# Reading a Designed Interface on a Chitin Deacetylase, One Substitution at a Time

The binder covers a patch built mostly from loops, with one short helical stretch, on xylanase chitin deacetylase from Lactobacillaceae. The patch offers exposed aromatic rings, a run of reachable backbone, and small residues at one edge. Chitin deacetylases remove acetyl groups from chitin. The target chain, which may be one domain of the full protein, reads:

Target: MAATQSGTNHIASANAYAYPASTVHVAMTGAKTSINHKVVFLTFDDGVNTSMSPRVLATLKQYGVHATFFIVGNTINSTTAPVLKQEYESGHGIAIHSFTHPYNFNAPGNSGGAIREYYQTLSAMRNVLGPKFDSKVWRYPGGHMSWRGLAASDANLSAEGITWMDWNAAVGDALGASGPKTAAAMLQYHAKTLVSFPQSNVEVVLIHDSVGKELSLQILPQIIDYYKQHGYQFGILS

The binder is a 77-residue minibinder made of helices joined by loops. Its starting sequence is:

Starting design: MNTELTKEEIEEIKRIAKDYPEIQDDLVDFFQTLLKNGVTPFGVFIFAEEFLEKRGIDDKELVDNLVEEFEKVLEAR

This is the structural model for those sequences.
């Protein structure tokens, strides 16, 4: 009998490779945790859509790995709902990347903005995935590291058991004019990020599946092969 | 801390973006918001890149000059 698992961001079979985001948050800094082996978390920001998200899913399936999708809530609609459902049913982690992707959660007087947008997105997700769906994993637009003044916003999220999650590796696919322009340059960028952050047995990799991320899709097999070749297990953030 | 761009800082941002007069006012408003709310040096870079990319502008020298100017703005505080 397959176990029914309510109150999580993933299907029950994904328990085998799901890790508490609160533990990963600590481990990715290089601090000791209960995670005592090499684990990589591929994370995809700014979905869901009908062009790139399904193609990312196909590559992940082909290589037999799972990832975490940080969804901007207002991308969820009747057209994209089947793709979000496919992400969930394929054993990936579903996480929250605000509702409108604003850059004002640190603004004076807006310490409640992040929790408000968290619940807007959670509601949209529950309309697609069912009332028992829950996610306690958040990523600030631009990343927490881009902002000053988030302490009050962080406290509101923490009071609800929500973990914000940055990254300690990246492919550089959202750097505009300064970003890598070729597959080779993007792989070199990723390699540089592995030494730019404190050493850890836990890697959280920033990638995007927003429309037009063709280079990210092109290099994804090589990113997956890199981590397999270096002894990493693949996890999802829960 | 002074969270308002000075007249001199506004004029320098516009001078740096002289080849893109259509975005100058929006760019000043954008940097004013970043200064008011608080941003790290990493954030300045990321958000300047995103601002320009969303407007179809692929100009690394412009990005570099804007980031350098705004770092001076932050240091002056």
């Amino acid at each position: 009998m397959a176990a029914t698992q309510s109150g999580t961001n993933h299907i029950a079979s994904a328990n085998a490779y799901a890790y508490p985001a609160s533990t990963v948050h600590v481990a990715m800094t290089g601090a000791k945790t209960s995670i005592n082996h090499k684990v990589v978390f591929l994370t995809f920001d700014d979905g869901v859509n009908t062009s790139m998200s399904p193609r990312v899913l196909a590559t992940l399936k082909q290589y037999g790995v799972h990832a975490t999708f940080f969804i901007v809530g207002n991308t969820i609609n009747s057209t994209t709902a089947p793709v979000l459902k496919q992400e969930y049913e394929s054993g990936h982690g579903i996480a929250i990347h605000s509702f409108t992707h604003p850059y004002n959660f640190n603004a004076p007087g807006n310490s409640g903005g992040a929790i408000r947008e968290y619940y807007q997105t959670l509601s949209a997700m529950r309309n697609v995935l069912g009332p028992k769906f829950d996610s306690k994993v958040w990523r600030y637009p631009g990343g927490h590291m881009s902002w000053r003044g988030l302490a009050a916003s962080d406290a509101n999220l923490s009071a609800e058991g929500i973990t914000w999650m940055d990254w300690n590796a990246a492919v550089g696919d959202a750097l505009g004019a300064s970003g890598p322009k070729t597959a080779a340059a993007m792989l070199q960028y990723h390699a540089k990020t592995l030494v730019s952050f404190p050493q850890s047995n836990v890697e959280v990799v920033l990638i995007h599946d927003s429309v037009g991320k063709e280079l990210s899709l092109q290099i994804l097999p090589q990113i997956i092969d890199y981590y397999k070749q270096h002894g990493y297990q693949f996890g999802i953030l829960s | 801390m002074n969270t308002e761009l000075t007249k001199e800082e506004i004029e320098e941002i516009k001078r740096i973006a002289k080849d893109y007069p259509e975005i100058q006012d929006d760019l000043v408003d954008f940097f004013q918001t970043l200064l008011k709310n608080g941003v790290t040096p990493f954030g300045v870079f990321i958000f300047a890149e995103e601002f320009l990319e969303k407007r179809g502008i692929d100009d690394k020298e412009l990005v570099d000059n804007l980031v350098e100017e705004f770092e001076k703005v932050l240091e002056a505080r």

Three regions of the target matter here. The first is the loop from His101 to Pro108, including Tyr103 and Asn106. The second is the central surface around Met145, Ser146, Trp147 and Arg148. The third is the edge from Leu175 to Ser178.

In the starting model, binder helix 2 ended at Asn37, whose backbone hydrogen-bonded to target Asn106. Binder Thr40, in the following loop, bonded to the backbone of Met145 and Ser146. On helix 3, Phe42 and Phe47 lay against the central surface, Glu50 hydrogen-bonded to Tyr103, and Glu49 bonded to Ala177 and Ser178.

Both the structures and the outcomes below were computed, not measured, so every stated effect on binding is a prediction. Each trial changed the running best, which was replaced only when a trial improved on it.

## Trial 1: N37L

N37L, at the end of helix 2, was predicted to be helpful, and it became the running best. Asn37 had touched Ala107 and used its backbone to bond to Asn106. Leu37 kept both contacts and also reached Trp147. That added greasy contact may have contributed, since leucine is more hydrophobic than asparagine. Nearby, binder Val39 also came to rest on Trp147.

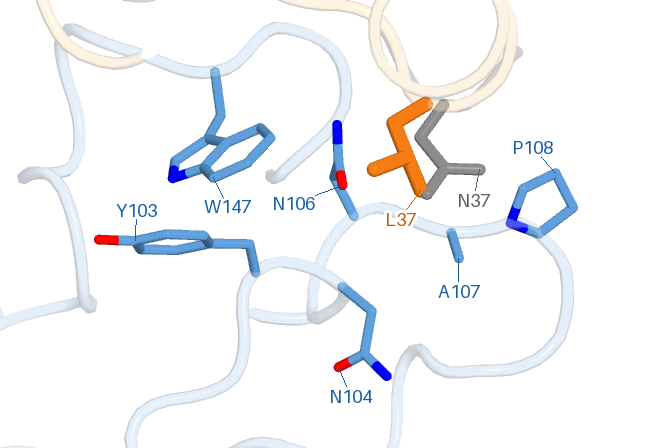
Close-up of N37L, with the old side chain in gray, the new one in orange, and target residues including Asn106, Ala107 and Trp147 in blue. Here and below, any dashes link polar atoms that lie close in one sampled model; some don't hold up in repeat predictions, and the text doesn't count them.

## Trial 2: E49Y/E50K

E49Y/E50K altered two neighbors on helix 3. The pair was predicted to be very harmful, so the running best stayed. Glu49 had used its side chain to bond to the backbone of Gly176, Ala177 and Ser178, and to the side chain of Ser178; Tyr49 only touched Leu175. Glu50 had bonded to Tyr103, while Lys50 made no steady contact. The lost hydrogen bonds probably mattered, but the trial cannot divide the blame. Leu37 also lost its contacts with Ala107 and Trp147.

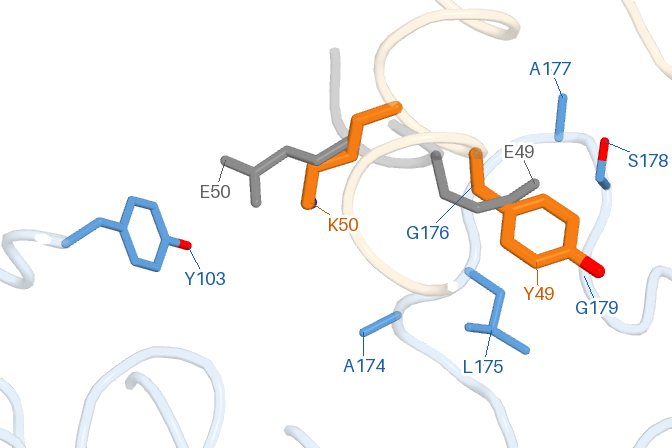
Close-up of E49Y/E50K near target residues Tyr103, Leu175, Ala177 and Ser178.

## Trial 3: D59H

D59H, in the binder's loop near Ala177, was predicted to be very harmful and was not kept. Asp59 had only grazed Ala177, and His59 made no steady contact, so the local change does not explain so large an effect. The model also lost contacts farther away: Leu37 no longer met Ala107 or Trp147, and the backbone of Gly38 no longer bonded to Asn106.

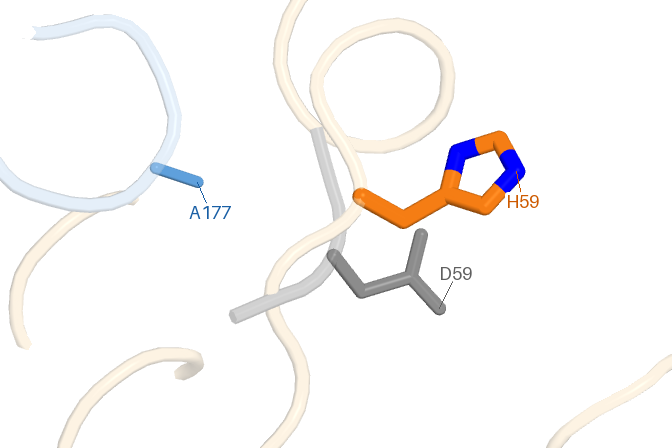
Close-up of D59H beside target residue Ala177.

## Trial 4: F42Y/E49N

F42Y/E49N, both on helix 3, were together predicted to be helpful and became the running best. Tyr42 kept the contacts of Phe42 with Met145, Ser146 and Trp167. Asn49 made fewer hydrogen bonds than Glu49, but its side chain still bonded to both the backbone and side chain of Ser178, and it touched Leu175. The contacts do not explain the gain, and neither substitution can be credited separately.

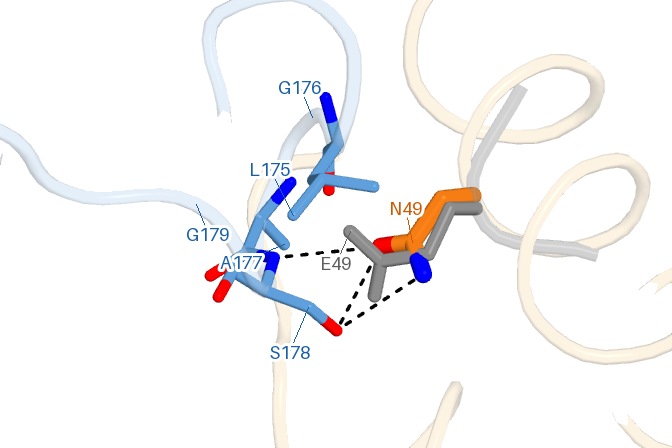
Close-up of E49N near target residues Leu175, Gly176, Ala177 and Ser178.

## Trial 5: L37N

L37N returned position 37 to its starting residue, now beside Tyr42 and Asn49. It was predicted to be helpful and became the running best. Leu37 had relied on its backbone for a bond to Asn106 and on its side chain for contact with Ala107 and Trp147. The side chain of Asn37 now bonded to the backbone of Tyr103, Phe105, Asn106 and Ala107, and still met Trp147. A polar amide can make such bonds where leucine cannot, which may account for the gain. Binder Phe30 and Thr33 also came into contact with Tyr103, and Thr33 with Asn104.

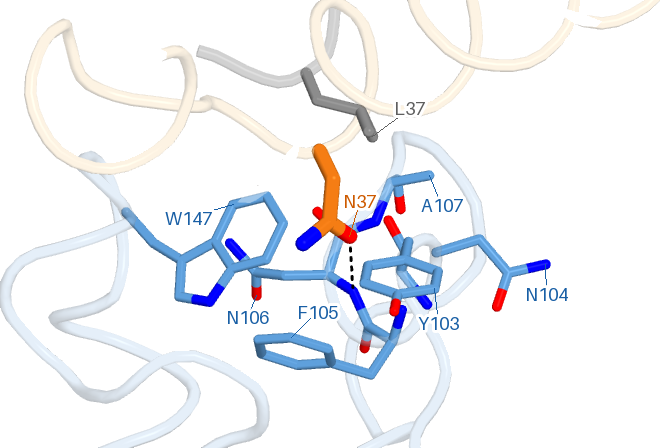
Close-up of L37N against the target loop from Tyr103 to Ala107, with Trp147.

## Trial 6: E50P

E50P, within helix 3, was predicted to be very harmful and was set aside. Glu50 had hydrogen-bonded to Tyr103; Pro50 made no steady contact. Proline has no polar side chain to replace that bond, a likely part of the problem. Phe30 and Thr33 also lost their contacts with the Tyr103 loop, although Phe45 gained one with Leu175.

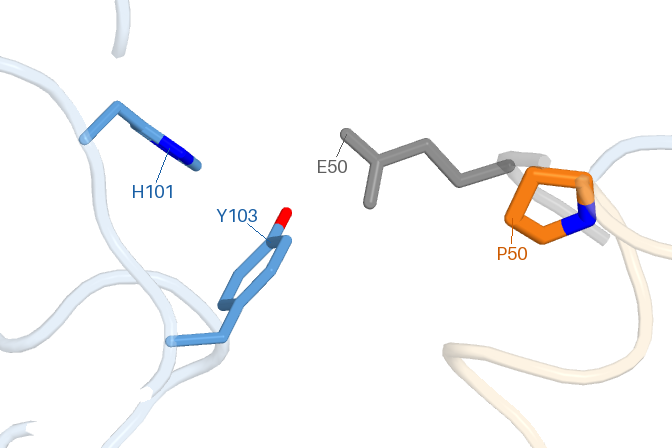
Close-up of E50P near target residues His101 and Tyr103.

## Trial 7: T33R

T33R, on helix 2, was predicted to be harmful, leaving the running best unchanged. Thr33 had rested on Tyr103 and Asn104, whereas Arg33 held no steady contact with the target. The much larger, charged side chain may not have suited this small site. Phe30 and Leu34 also came away from Tyr103, and the side chain of Asn37 lost its bond to that residue's backbone.

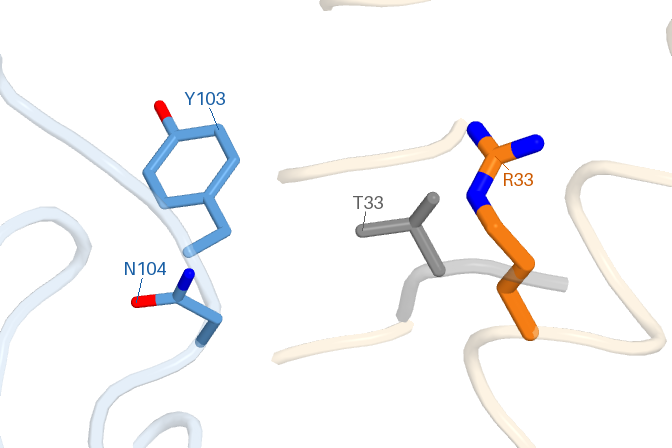
Close-up of T33R near target residues Tyr103 and Asn104.

## Trial 8: K36M

K36M, near the end of helix 2, was predicted to be very harmful and was not carried forward. Lys36 had made only slight contact with Asn106, Ala107 and Pro108, and Met36 kept only a weak touch on Pro108. That small difference does not explain the size of the effect. Elsewhere, Phe30 and Thr33 lost their contacts with the Tyr103 loop.

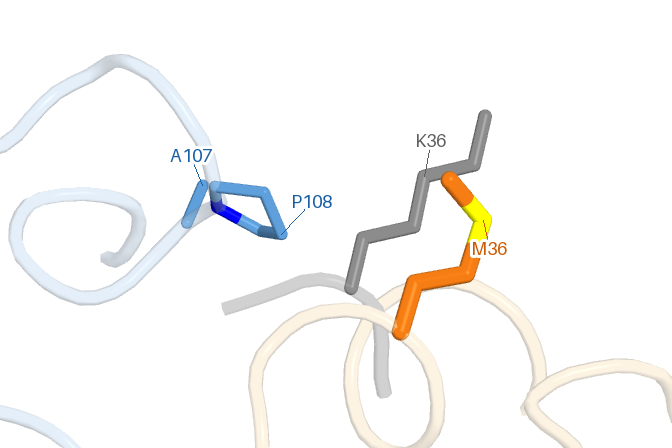
Close-up of K36M beside target residues Ala107 and Pro108.

## Trial 9: E50K

E50K, on helix 3, was predicted to be harmful, and the running best stood. Glu50 had hydrogen-bonded to Tyr103. Lys50 still lay against that ring but did not form the bond, which may be why it fared worse. The reversed charge was therefore no substitute in the model, and Phe30 and Thr33 lost their contacts with the same loop.

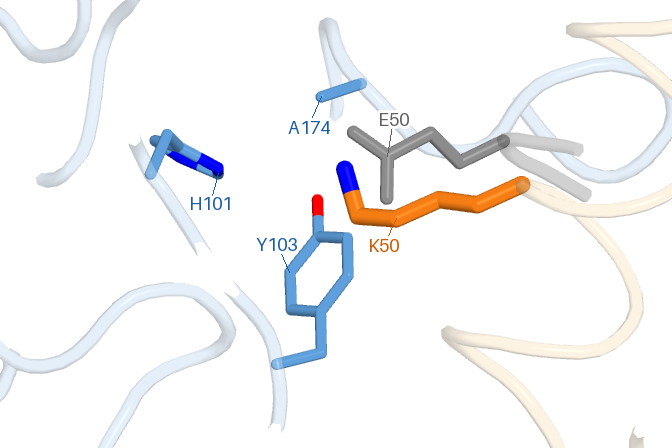
Close-up of E50K near target residues His101, Tyr103 and Ala174.

## Trial 10: E50Y

E50Y placed an aromatic ring at the same helix 3 position. It was predicted to be harmful and was dropped. Tyr50 packed against Tyr103, but the hydrogen bond made by Glu50 was gone. Ring contact apparently did not make up for that loss. The contacts of Phe30 and Thr33 with the Tyr103 loop disappeared as well.

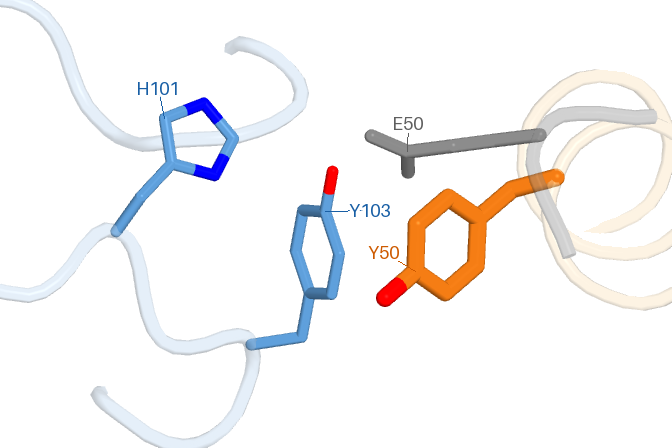
Close-up of E50Y near target residues His101 and Tyr103.

## Trial 11: L34M

L34M, on helix 2, was predicted to be harmful, so Leu34 remained. Leu34 had bridged Tyr103 and Trp147; Met34 met only Tyr103. The lost contact with Trp147 is a plausible cause, though other things moved too. Asn37 lost its side-chain bond to the backbone of Tyr103, while Phe47 gained contact with Pro141.

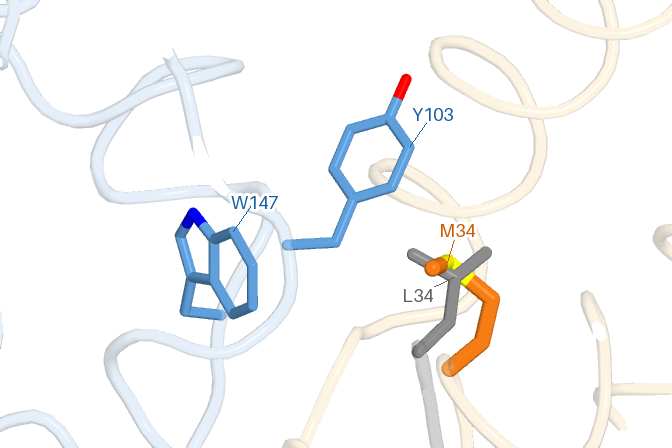
Close-up of L34M between target residues Tyr103 and Trp147.

## Trial 12: T33N/E50D

T33N/E50D changed helix 2 and helix 3 together, and was predicted to be very harmful. The running best was retained. Thr33 had touched Tyr103 and Asn104, but Asn33 made no steady contact. Asp50 kept the negative charge of Glu50, yet only grazed Tyr103 and lost the hydrogen bond. Its shorter side chain may have fallen short, but the two effects cannot be separated.

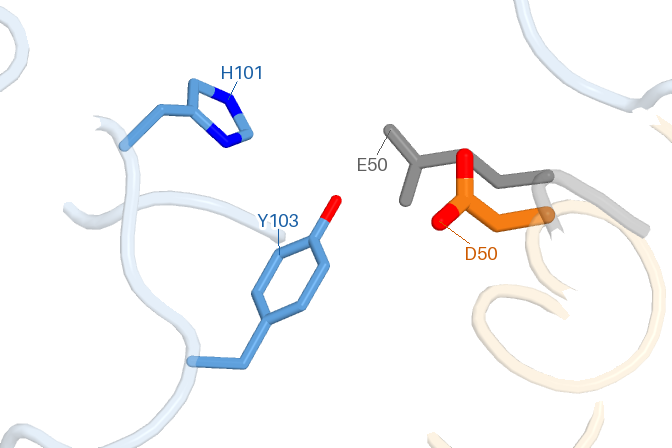
Close-up of E50D near target residues His101 and Tyr103.

## Trial 13: E50F

E50F, on helix 3, was predicted to be harmful and was not adopted. Phe50 lay against Tyr103, replacing the hydrogen bond of Glu50 with ring contact alone. Phenylalanine has no polar group to restore that bond, which probably counted against it. Phe30 and Thr33 again lost their hold on the loop.

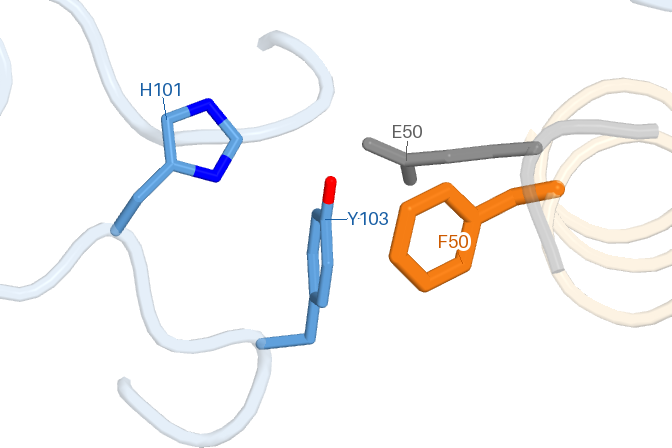
Close-up of E50F near target residues His101 and Tyr103.

## Trial 14: L34M/F47L

L34M/F47L altered helices 2 and 3, and the pair was predicted to be harmful. It did not replace the running best. Leu34 had touched Tyr103 and Trp147, but Met34 held neither steadily. Phe47 had covered Tyr103, Gly142, Ser146 and Trp147; Leu47 kept only Tyr103 and Trp147. Less hydrophobic coverage fits the result, without showing which substitution cost more.

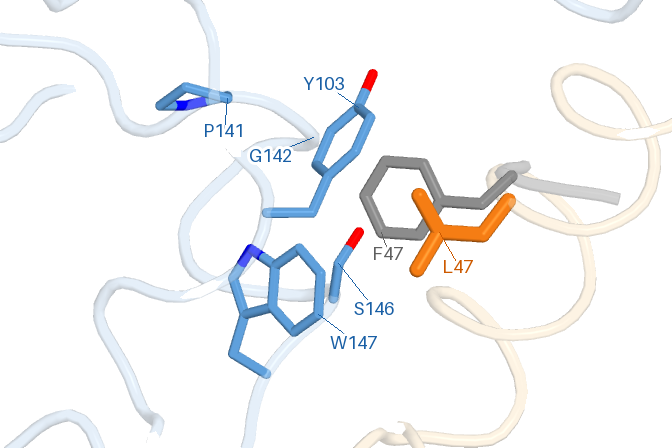
Close-up of F47L near target residues Tyr103, Gly142, Ser146 and Trp147.

## Trial 15: N37T

N37T, at the end of helix 2, was predicted to be very harmful, and Asn37 stayed. The side chain of Asn37 had bonded to the backbone of four loop residues, Tyr103, Phe105, Asn106 and Ala107, and had also touched Trp147. Thr37 retained only a bond from its own backbone to Asn106. Threonine is polar but lacks the amide, a likely reason for the loss.

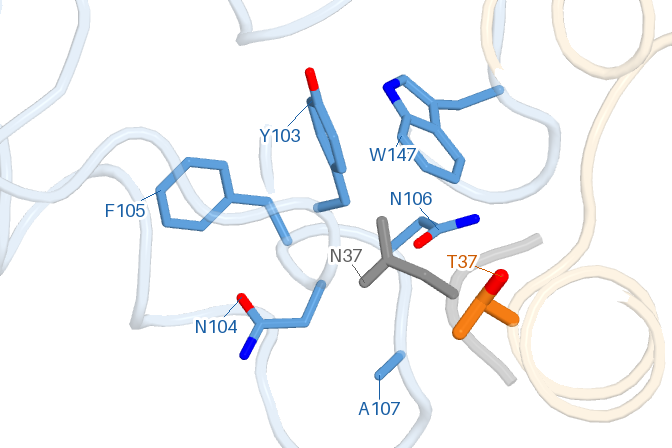
Close-up of N37T against the target loop from Tyr103 to Ala107, with Trp147.

## Trial 16: T33M

T33M, on helix 2, was predicted to be very harmful and was rejected. Thr33 had met Tyr103 and Asn104, while Met33 made no steady contact with either. Methionine's longer side chain may fit poorly here. Asn37 also lost its contact with Phe105, while Phe45 gained one with Leu175.

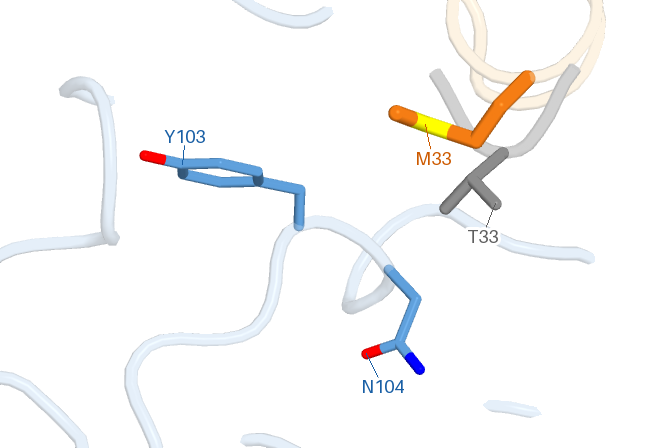
Close-up of T33M near target residues Tyr103 and Asn104.

## Trial 17: F30V/K36Y

F30V/K36Y made two changes on helix 2, together predicted to be harmful, and the running best held. Phe30 had rested on Tyr103, but the smaller Val30 did not reach it steadily. Tyr36 gained contact with Pro108, where Lys36 had made only a slight one. The lost aromatic contact may have outweighed that gain, but the pair does not isolate either effect.

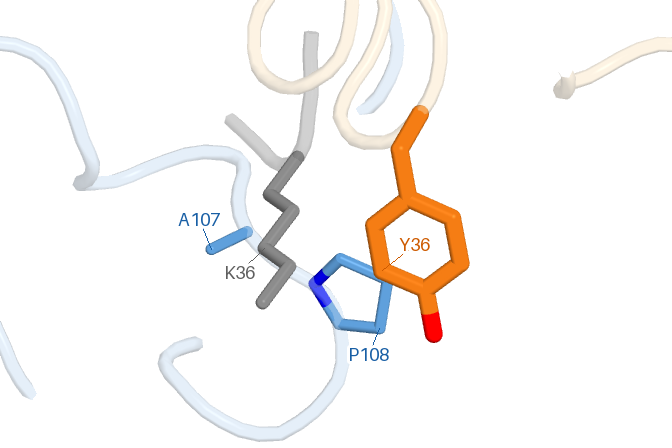
Close-up of K36Y beside target residues Ala107 and Pro108.

## Trial 18: E53Q/L74E

E53Q/L74E, on helices 3 and 4, was predicted to be very harmful and was not kept. Gln53 preserved the contact of Glu53 with Gly176. Glu74 formed a salt bridge with Arg148, which Leu74 had only brushed. These local contacts do not explain the outcome. Phe30 and Thr33 did lose their contacts with the Tyr103 loop, but the cause of that shift is unclear.

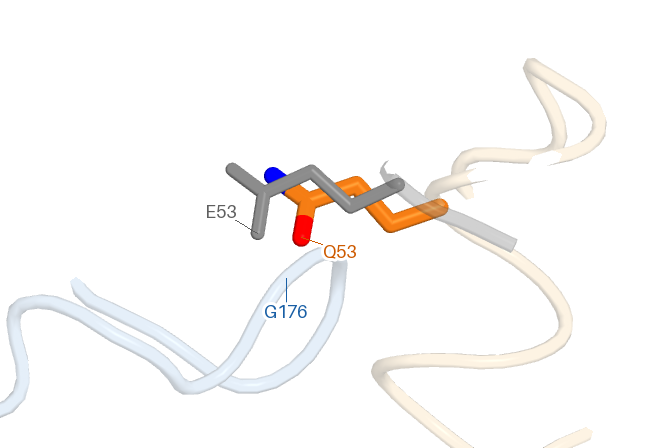
Close-up of E53Q beside target residue Gly176.

## The final design

The overall best was the design carried forward from Trial 5. It differs from the start by F42Y and E49N, with Asn restored at position 37, and its predicted binding is far better than the starting design's.

Final design: MNTELTKEEIEEIKRIAKDYPEIQDDLVDFFQTLLKNGVTPYGVFIFANEFLEKRGIDDKELVDNLVEEFEKVLEAR

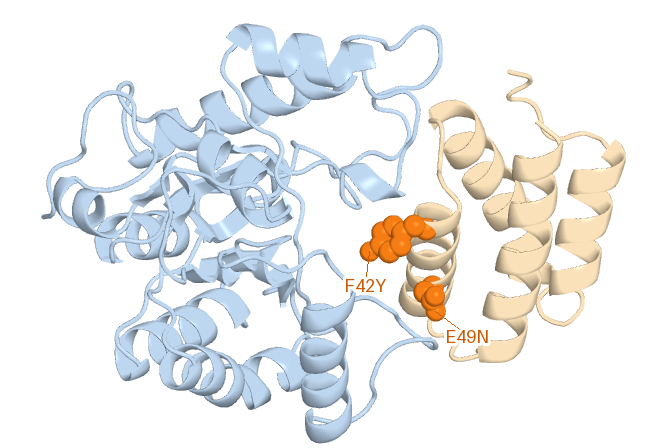
The whole final complex, with the target in pale blue, the binder in pale orange, and the side chains changed by F42Y and E49N as orange spheres.

## What this target wants from a binder

The predictions favor a polar side chain at position 37 that can bond to the exposed backbone from Tyr103 to Ala107. Asn did this in the final model. Leu also improved the starting design, so the preference depends on the surrounding sequence, but Thr was a poor replacement for Asn.

At position 50, they favor Glu, which hydrogen-bonds to Tyr103. Lys, Tyr, Phe and Pro were each predicted to be worse when tested alone; Asp was tested only alongside T33N. At position 33, they favor the small Thr over Arg or Met. Asn there remains uncertain because it was paired with E50D.

Around Tyr103 and Trp147, hydrophobic side chains appear useful. Leu34 is favored over Met, while support for Phe30 and Phe47 is weaker because both were changed only in pairs. Tyr42 and Asn49 are favored as a pair, near Trp167 and Ser178 respectively, with no separate credit.

Finally, the predictions advise caution even where contact is slight. Replacing Lys36 with Met or Asp59 with His was predicted to be very harmful for reasons the contacts do not show, and a new salt bridge to Arg148 did not rescue its paired trial.